# Mutating a minibinder against a Mucilaginibacter phosphopantetheinyl transferase

The binder covers a largely helical surface, rich in aromatic side chains and bordered by charged residues, on a 4'-phosphopantetheinyl transferase domain-containing protein from Mucilaginibacter. All structures and binding outcomes here are computational predictions, with no experimental measurement behind them.

Target sequence: MISIGNDIVDLTAIDRHRTQQKAFYSKILSDKEQQLYSRSSSAKQLPFEIFVWLLWSAKESVYKFAKRNDPDLVFSPARIVIQSIFEPEFSELEDFQNSTLEEIGFASVSTFNLEINHKGNVYYSRSCIFNDLIATFTGDKPHLEHIQWGIKKIHSSDAASQSAAVRAFLLQRLNERFPNKADFTINKSLVGYPVILDGQNQTDLKVSFAHHGHYVAYAIGV

Starting binder, 63 residues: SSLFSELRKFLVLTALWFFILMLVDFDEVDFDFEDEEDAAKALADYLEKNPEKLEEFKKMYGR

Backbone model:
Amino acid sequence: MISIGNDIVDLTAIDRHRTQQKAFYSKILSDKEQQLYSRSSSAKQLPFEIFVWLLWSAKESVYKFAKRNDPDLVFSPARIVIQSIFEPEFSELEDFQNSTLEEIGFASVSTFNLEINHKGNVYYSRSCIFNDLIATFTGDKPHLEHIQWGIKKIHSSDAASQSAAVRAFLLQRLNERFPNKADFTINKSLVGYPVILDGQNQTDLKVSFAHHGHYVAYAIGV
Amino acid sequence: SSLFSELRKFLVLTALWFFILMLVDFDEVDFDFEDEEDAAKALADYLEKNPEKLEEFKKMYGR
Repeated sequence: MISIGNDIVDLTAIDRHRTQQKAFYSKILSDKEQQLYSRSSSAKQLPFEIFVWLLWSAKESVYKFAKRNDPDLVFSPARIVIQSIFEPEFSELEDFQNSTLEEIGFASVSTFNLEINHKGNVYYSRSCIFNDLIATFTGDKPHLEHIQWGIKKIHSSDAASQSAAVRAFLLQRLNERFPNKADFTINKSLVGYPVILDGQNQTDLKVSFAHHGHYVAYAIGV
Repeated sequence: SSLFSELRKFLVLTALWFFILMLVDFDEVDFDFEDEEDAAKALADYLEKNPEKLEEFKKMYGR
């Protein structure tokens, strides 16, 4: 795995009325992507504003994946194109009940699975959707079962608290998963993305952080 | 300005895009940013002219 992407949207911190205005959502969704919403065959259709933020989260997640090895990449949501969406069966969205949720792979959670094109490359995302948040994880291969990820609800919503919380959250989980290597630290690369060190040696682990409102998330892969 | 410097220092491009989407009137800013500097300048300039939006931003950002 050469990179990884993620994103998180605190749905209690967005403006749902503003999201439903065409002048807003046309900044994010192409006409073709709006047609994906109209063609959904699910027995329960997502509210349109949640669909907009689902696609936003996938686009940002792909950008984060791609920018890691292309530092001059411009963020242009219209050029990050969701080509297909595979919806899980669900009767209604649930609230995020716990303070944390974490897993290796996606076997124990329902996900919306997206195929995304950006600059001729194909990406694959998995999104967990709750009433109060969207968490999205992205790779460049069709299956994402090696991705270890976590979502944590935090009391504070300021940027410094979010950053500190997600770093502490990840370090705790790395130490649990790799007890023989329990000297992990998280630094920034020269171009600004997070890197995981074991002692002084950079690991092969790829990491992405996301935070919004009262939610933080990490994704790691090998 | 000090607002521009704060935004450029602490916010990545997608976060700046997000705040501009949430706060800025739709025709006030072109969403054609080359980097964090362009987006941070656009957001800072708008917030400095729009004190009520600056207060909304402070509540959302918390810094």

Initially, the binder's second helix lays L13, T14, W17, F18, L21 and M22 against a patch that includes target F24, W53, W56, Y63 and F75. Each step mutates the incumbent, the best design so far, and is compared with it.

## 1. D25L

The loop mutation D25L is computed to be strongly unfavorable. Binder D25 only grazes target R18, yet the variant has no reliable binding pose. Losing a negative charge near the arginine may matter, but so faint a contact explains little.

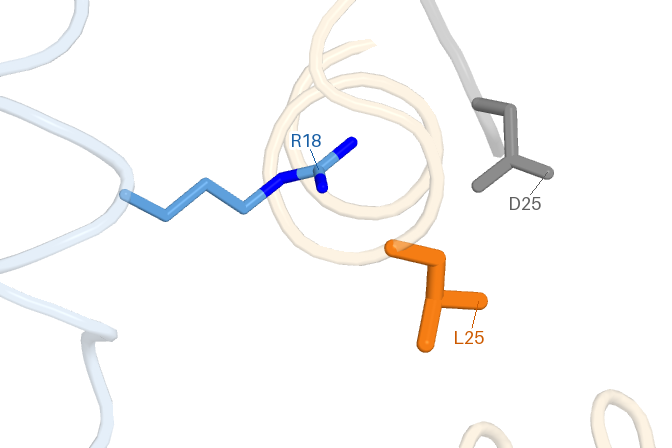
D25L is overlaid on the earlier pose beside target R18, with the old side chain gray, the new one orange and target residues blue. Each close-up shows one of several predicted models, with close polar atoms joined by dashes; the text follows the consensus of the predictions, so the two can differ.

## 2. T14H and M60T

Together, T14H and M60T are computed to be highly unfavorable. Binder T14 hydrogen-bonds to target E60 and rests against Y63 and F75, while binder M60 merely brushes target S157. The variant cannot be placed with confidence. Histidine may crowd the threonine's site, although neither mutation is isolated.

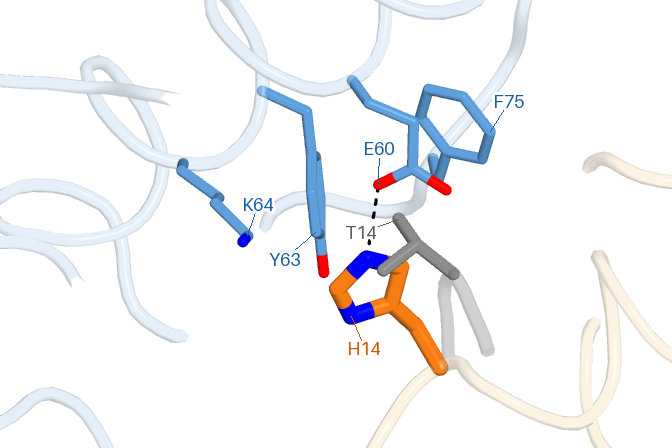
T14H is shown with target E60, Y63, K64 and F75.

## 3. L11F, D32E and Y61M

The combination of L11F, D32E and Y61M is computed to be unfavorable. Of these loop residues, only binder Y61 has a steady partner, target A159. No dependable pose emerges, so the responsible mutation is unclear.

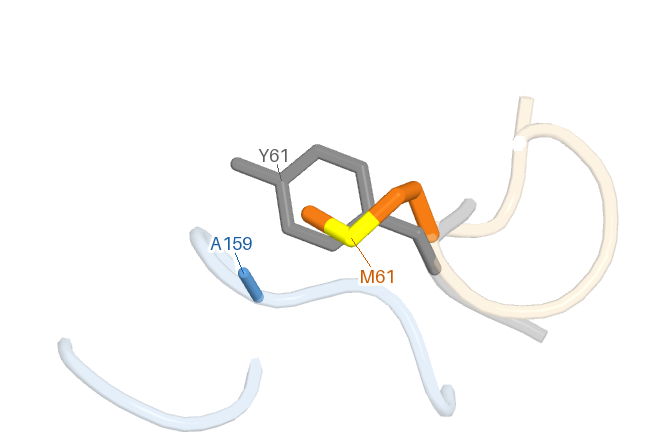
Y61M is shown beside target A159.

## 4. T14P and Y61R

T14P with Y61R is computed to be favorable and becomes the incumbent. Proline, near the start of the second helix where its ring is readily tolerated, gives up the hydrogen bond to target E60 but still lies against E60, Y63 and F75. Binder R61 loses the tyrosine's contact with target A159 and finds no steady replacement.

The pose shifts. Binder L11 meets target V74 and pairs backbones with F75, and the binder's V12 backbone bonds to target Y63. Binder L13 leaves target F75, while binder F18 leaves target W53 and H212. Neither mutation can take sole credit, but the threonine's hydrogen bond appears dispensable.

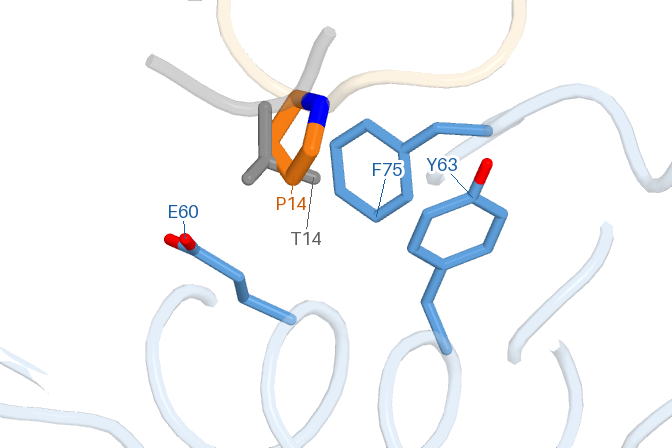
T14P is shown with target E60, Y63 and F75.

## 5. P14V and E36D

Combining P14V and E36D is computed to be very unfavorable. In the incumbent, P14 sits against target E60, Y63 and F75, and third-helix E36 touches target V74 and hydrogen-bonds to S76. The variant lacks a reliable pose. Valine removes proline's backbone constraint and aspartate shortens the acid's reach; either could be responsible.

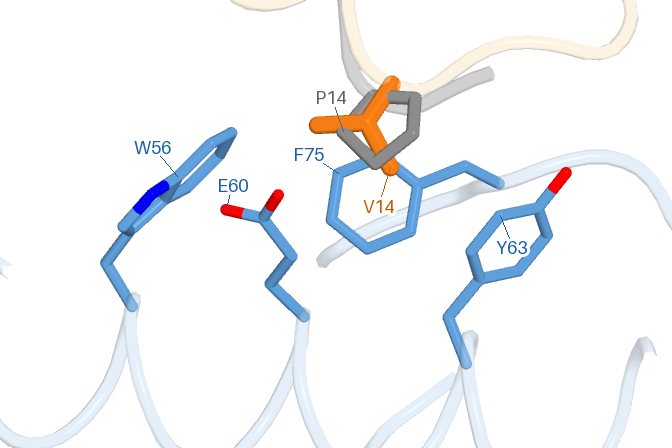
P14V is shown with target W56, E60, Y63 and F75.

## 6. V24W and E36T

The pair V24W and E36T is computed to be strongly unfavorable. Binder V24 offers a loop backbone hydrogen bond to target R18, which a bulky tryptophan could displace. Threonine may also fall short of the glutamate's partner, target S76. With no trustworthy pose, both ideas remain conjecture.

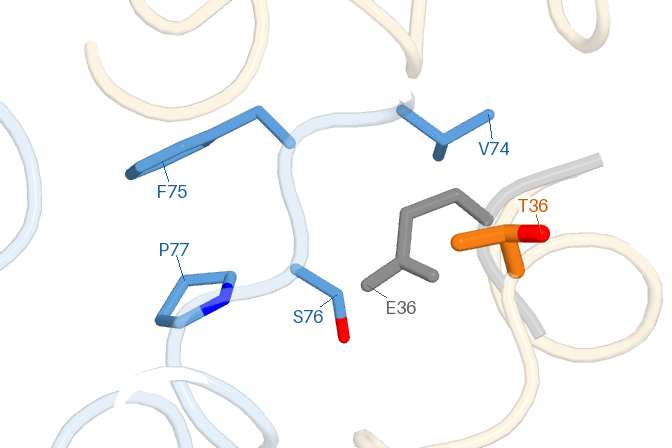
E36T is shown with target V74, F75, S76 and P77.

## 7. F31D and E36R

F31D plus E36R is computed to be markedly unfavorable, and the binder's placement becomes uncertain. The first mutation swaps an aromatic ring for an acid in a loop whose backbone bonds to target K27. The second reverses the charge beside target V74 and S76. Their effects cannot be separated.

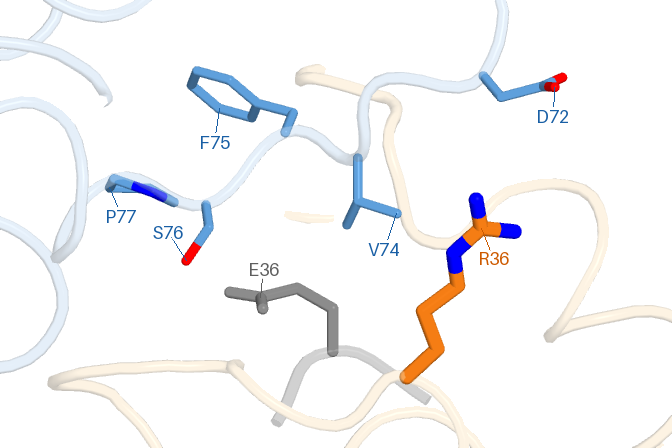
E36R is overlaid on the earlier pose with target D72, V74, F75, S76 and P77.

## 8. S2P, L13M and D32E

Jointly, S2P, L13M and D32E are computed to be favorable, and all are carried forward. Binder position 2 stays clear of the target, and M13, like leucine, only skims target Y63 and F75. Binder E32 turns a faint contact with target K27 into a salt bridge. Glutamate's extra reach plausibly helps, though it is not isolated and also appears in the unfavorable step 3.

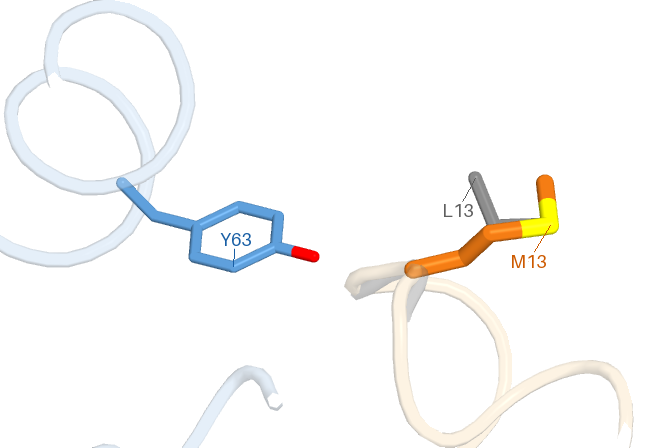
L13M is shown beside target Y63.

## 9. W17Q and E36D

With W17Q and E36D, the change is computed to be highly unfavorable. Binder W17 nestles among target K27, W56, F75 and P77, a mostly nonpolar site that probably suits glutamine poorly. The variant has no dependable pose, but shortening binder E36 beside target S76 could also contribute.

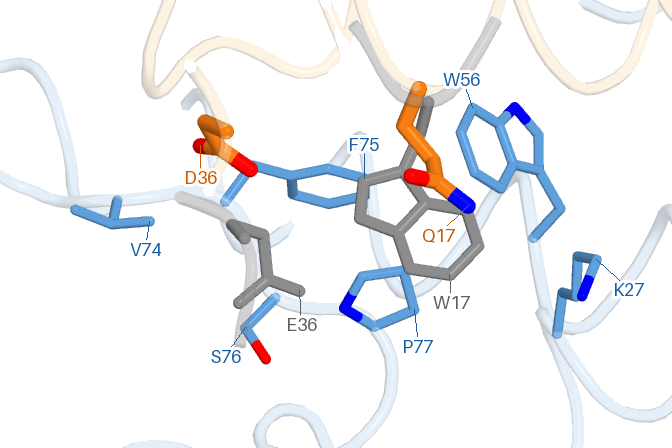
W17Q and E36D are shown with target K27, W56, V74, F75, S76 and P77.

## 10. P14V and E36D

Repeated on the newer incumbent, P14V with E36D is again computed to be very unfavorable. The same contacts are at stake, proline's with target E60, Y63 and F75 and glutamate's with V74 and S76. No reliable pose forms, so the step 8 mutations do not rescue this pair.

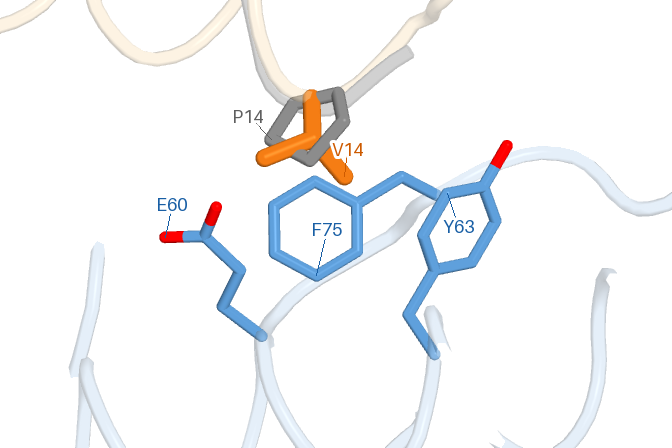
P14V is shown with target E60, Y63 and F75.

## 11. L21V

On its own, L21V is computed to be strongly unfavorable. Valine keeps the backbone hydrogen bond to target R18 and the contact with F24, but no longer reaches I28 or W56. Binder F26 also loses target K27, while binder M22 gains a backbone bond to R18. Leucine's length seems necessary to fill this hydrophobic site, and valine is also a poorer helix former.

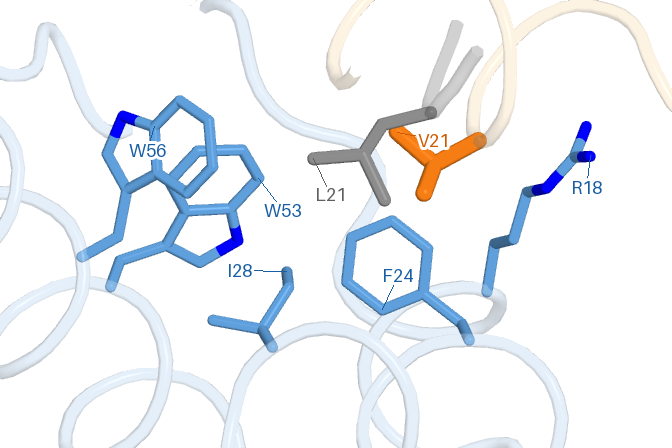
L21V is shown with target R18, F24, I28, W53 and W56.

## 12. V12K

The loop mutation V12K is computed to be unfavorable. Lysine preserves the backbone bonds to target Y63 and K67 and adds a salt bridge with D72, but loses contact with L73. The charge pair apparently fails to repay the lost nonpolar packing.

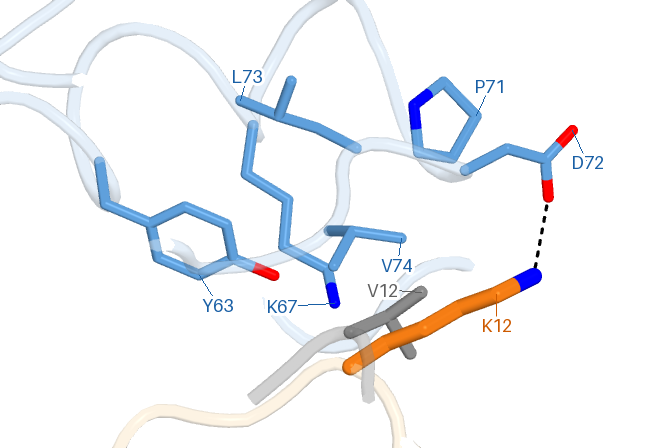
V12K is shown with target Y63, K67, P71, D72, L73 and V74.

## 13. W17F

W17F is computed to be favorable and enters the incumbent. Phenylalanine retains target W56, F75 and P77 but drops K27. As the pose shifts, binder M13 settles onto target F75 and binder F18 onto target W53 and W56. Binder L11 and V12 lose their backbone bonds to target F75, Y63 and K67. The smaller ring may let the helix seat better, outweighing those losses.

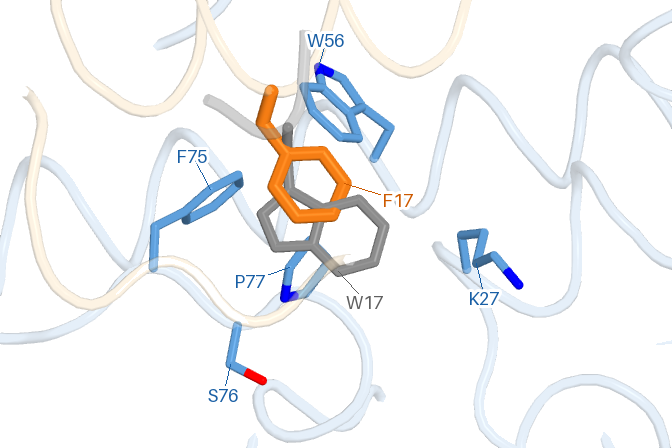
W17F is shown with target K27, W56, F75, S76 and P77.

## 14. E34K and G62M

Paired, E34K and G62M are computed to be unfavorable. Binder position 34 hardly touches target V74 with either charge. Binder G62 makes backbone bonds to target S157, G213 and Q162, whereas methionine bonds only to S157. Binder R61, by now engaged with the target, loses its D10 salt bridge, T12 hydrogen bond and S157 contact, although binder E32 gains a bridge to target R79. The tail probably needs glycine's compactness and flexibility, but G62M is not tested alone.

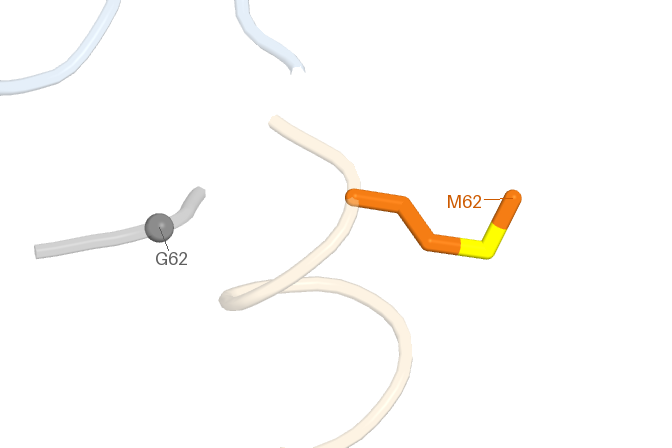
G62M is shown with the old binder overlaid on the new pose and no target residue near enough to draw.

## 15. F17L and F18E

F17L with F18E is computed to be severely unfavorable, leaving no credible pose. Binder F17 contacts target W56, F75 and P77, and binder F18 contacts target I14, W53, W56 and H212. Both rings are removed, and placing glutamate among mostly nonpolar neighbors is a plausible additional cost.

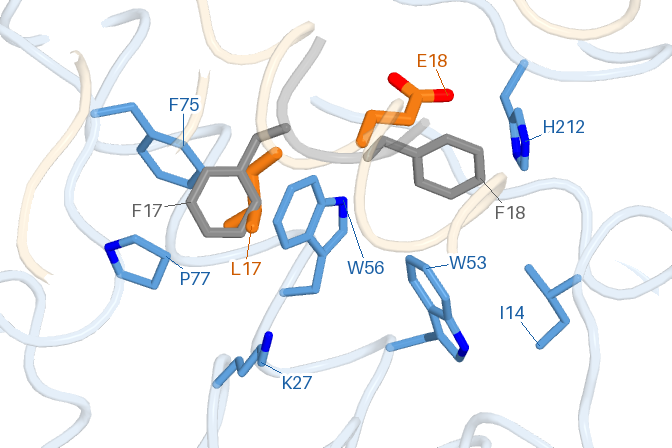
F18E and F17L are shown with target I14, K27, W53, W56, F75, P77 and H212.

## 16. F10S and V12P

The pair F10S and V12P is computed to be favorable and is retained. Neither binder position holds a steady target contact before or after, so contacts do not explain the gain. Proline might stiffen the loop leading into the second helix.

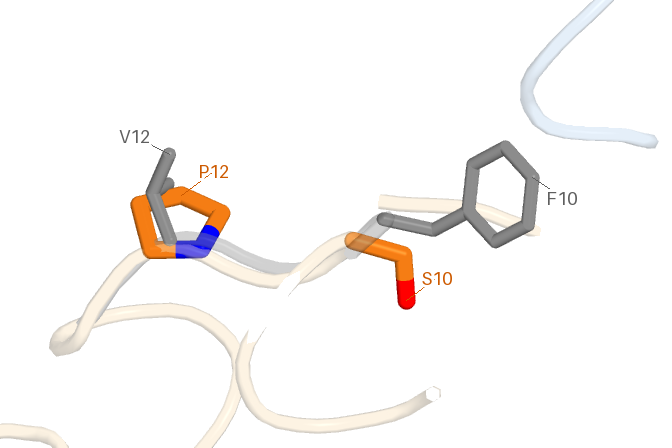
F10S and V12P are shown with no target residue near enough to draw.

## What the predictions favor

The best design, from step 16, carries S2P, F10S, V12P, L13M, T14P, W17F, D32E and Y61R. It is predicted to be far more favorable than the start, with a confidently modelled interface.

Final binder: SPLFSELRKSLPMPALFFFILMLVDFDEVDFEFEDEEDAAKALADYLEKNPEKLEEFKKMRGR

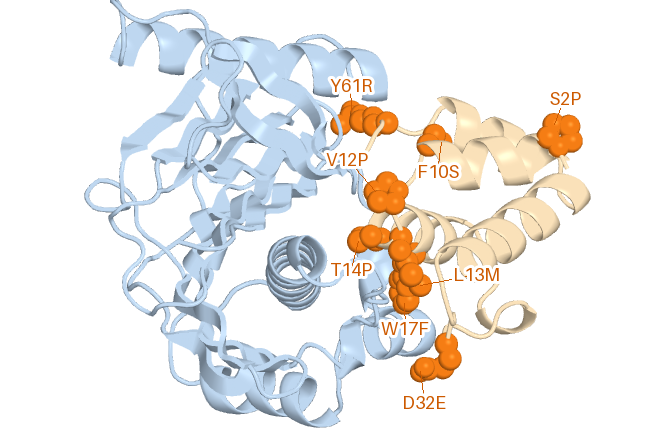
The final complex shows the target in pale blue, the binder in pale orange and side chains that differ from the start as orange spheres.

The predictions favor a hydrophobic second helix on the target's aromatic patch. Binder M13 and a compact P14 cover target F75, and aromatic rings at binder positions 17 and 18 flank target W56. Binder L21 reaches target F24, I28 and W56, with binder M22 against target I14, F24 and W53. Single mutations support phenylalanine over tryptophan at 17 and leucine over valine at 21.

Around this core, the backbones of binder residues 21, 22 and 24 hydrogen-bond to target R18, binder F26 and F31 lie against target F24 and K27 respectively, and binder E32 pairs with target R79. The tail supplies positive charge for the target's acids: R61 meets D10, and R63 meets D7 and E60, with glycine between them bonding through its backbone.

The predictions argue against shortening binder L21, replacing D25 with leucine, or placing lysine at 12. Polar residues at 17 or 18, a side chain at 62 and replacements of E36 also fare poorly, though only in combinations that leave their individual effects uncertain.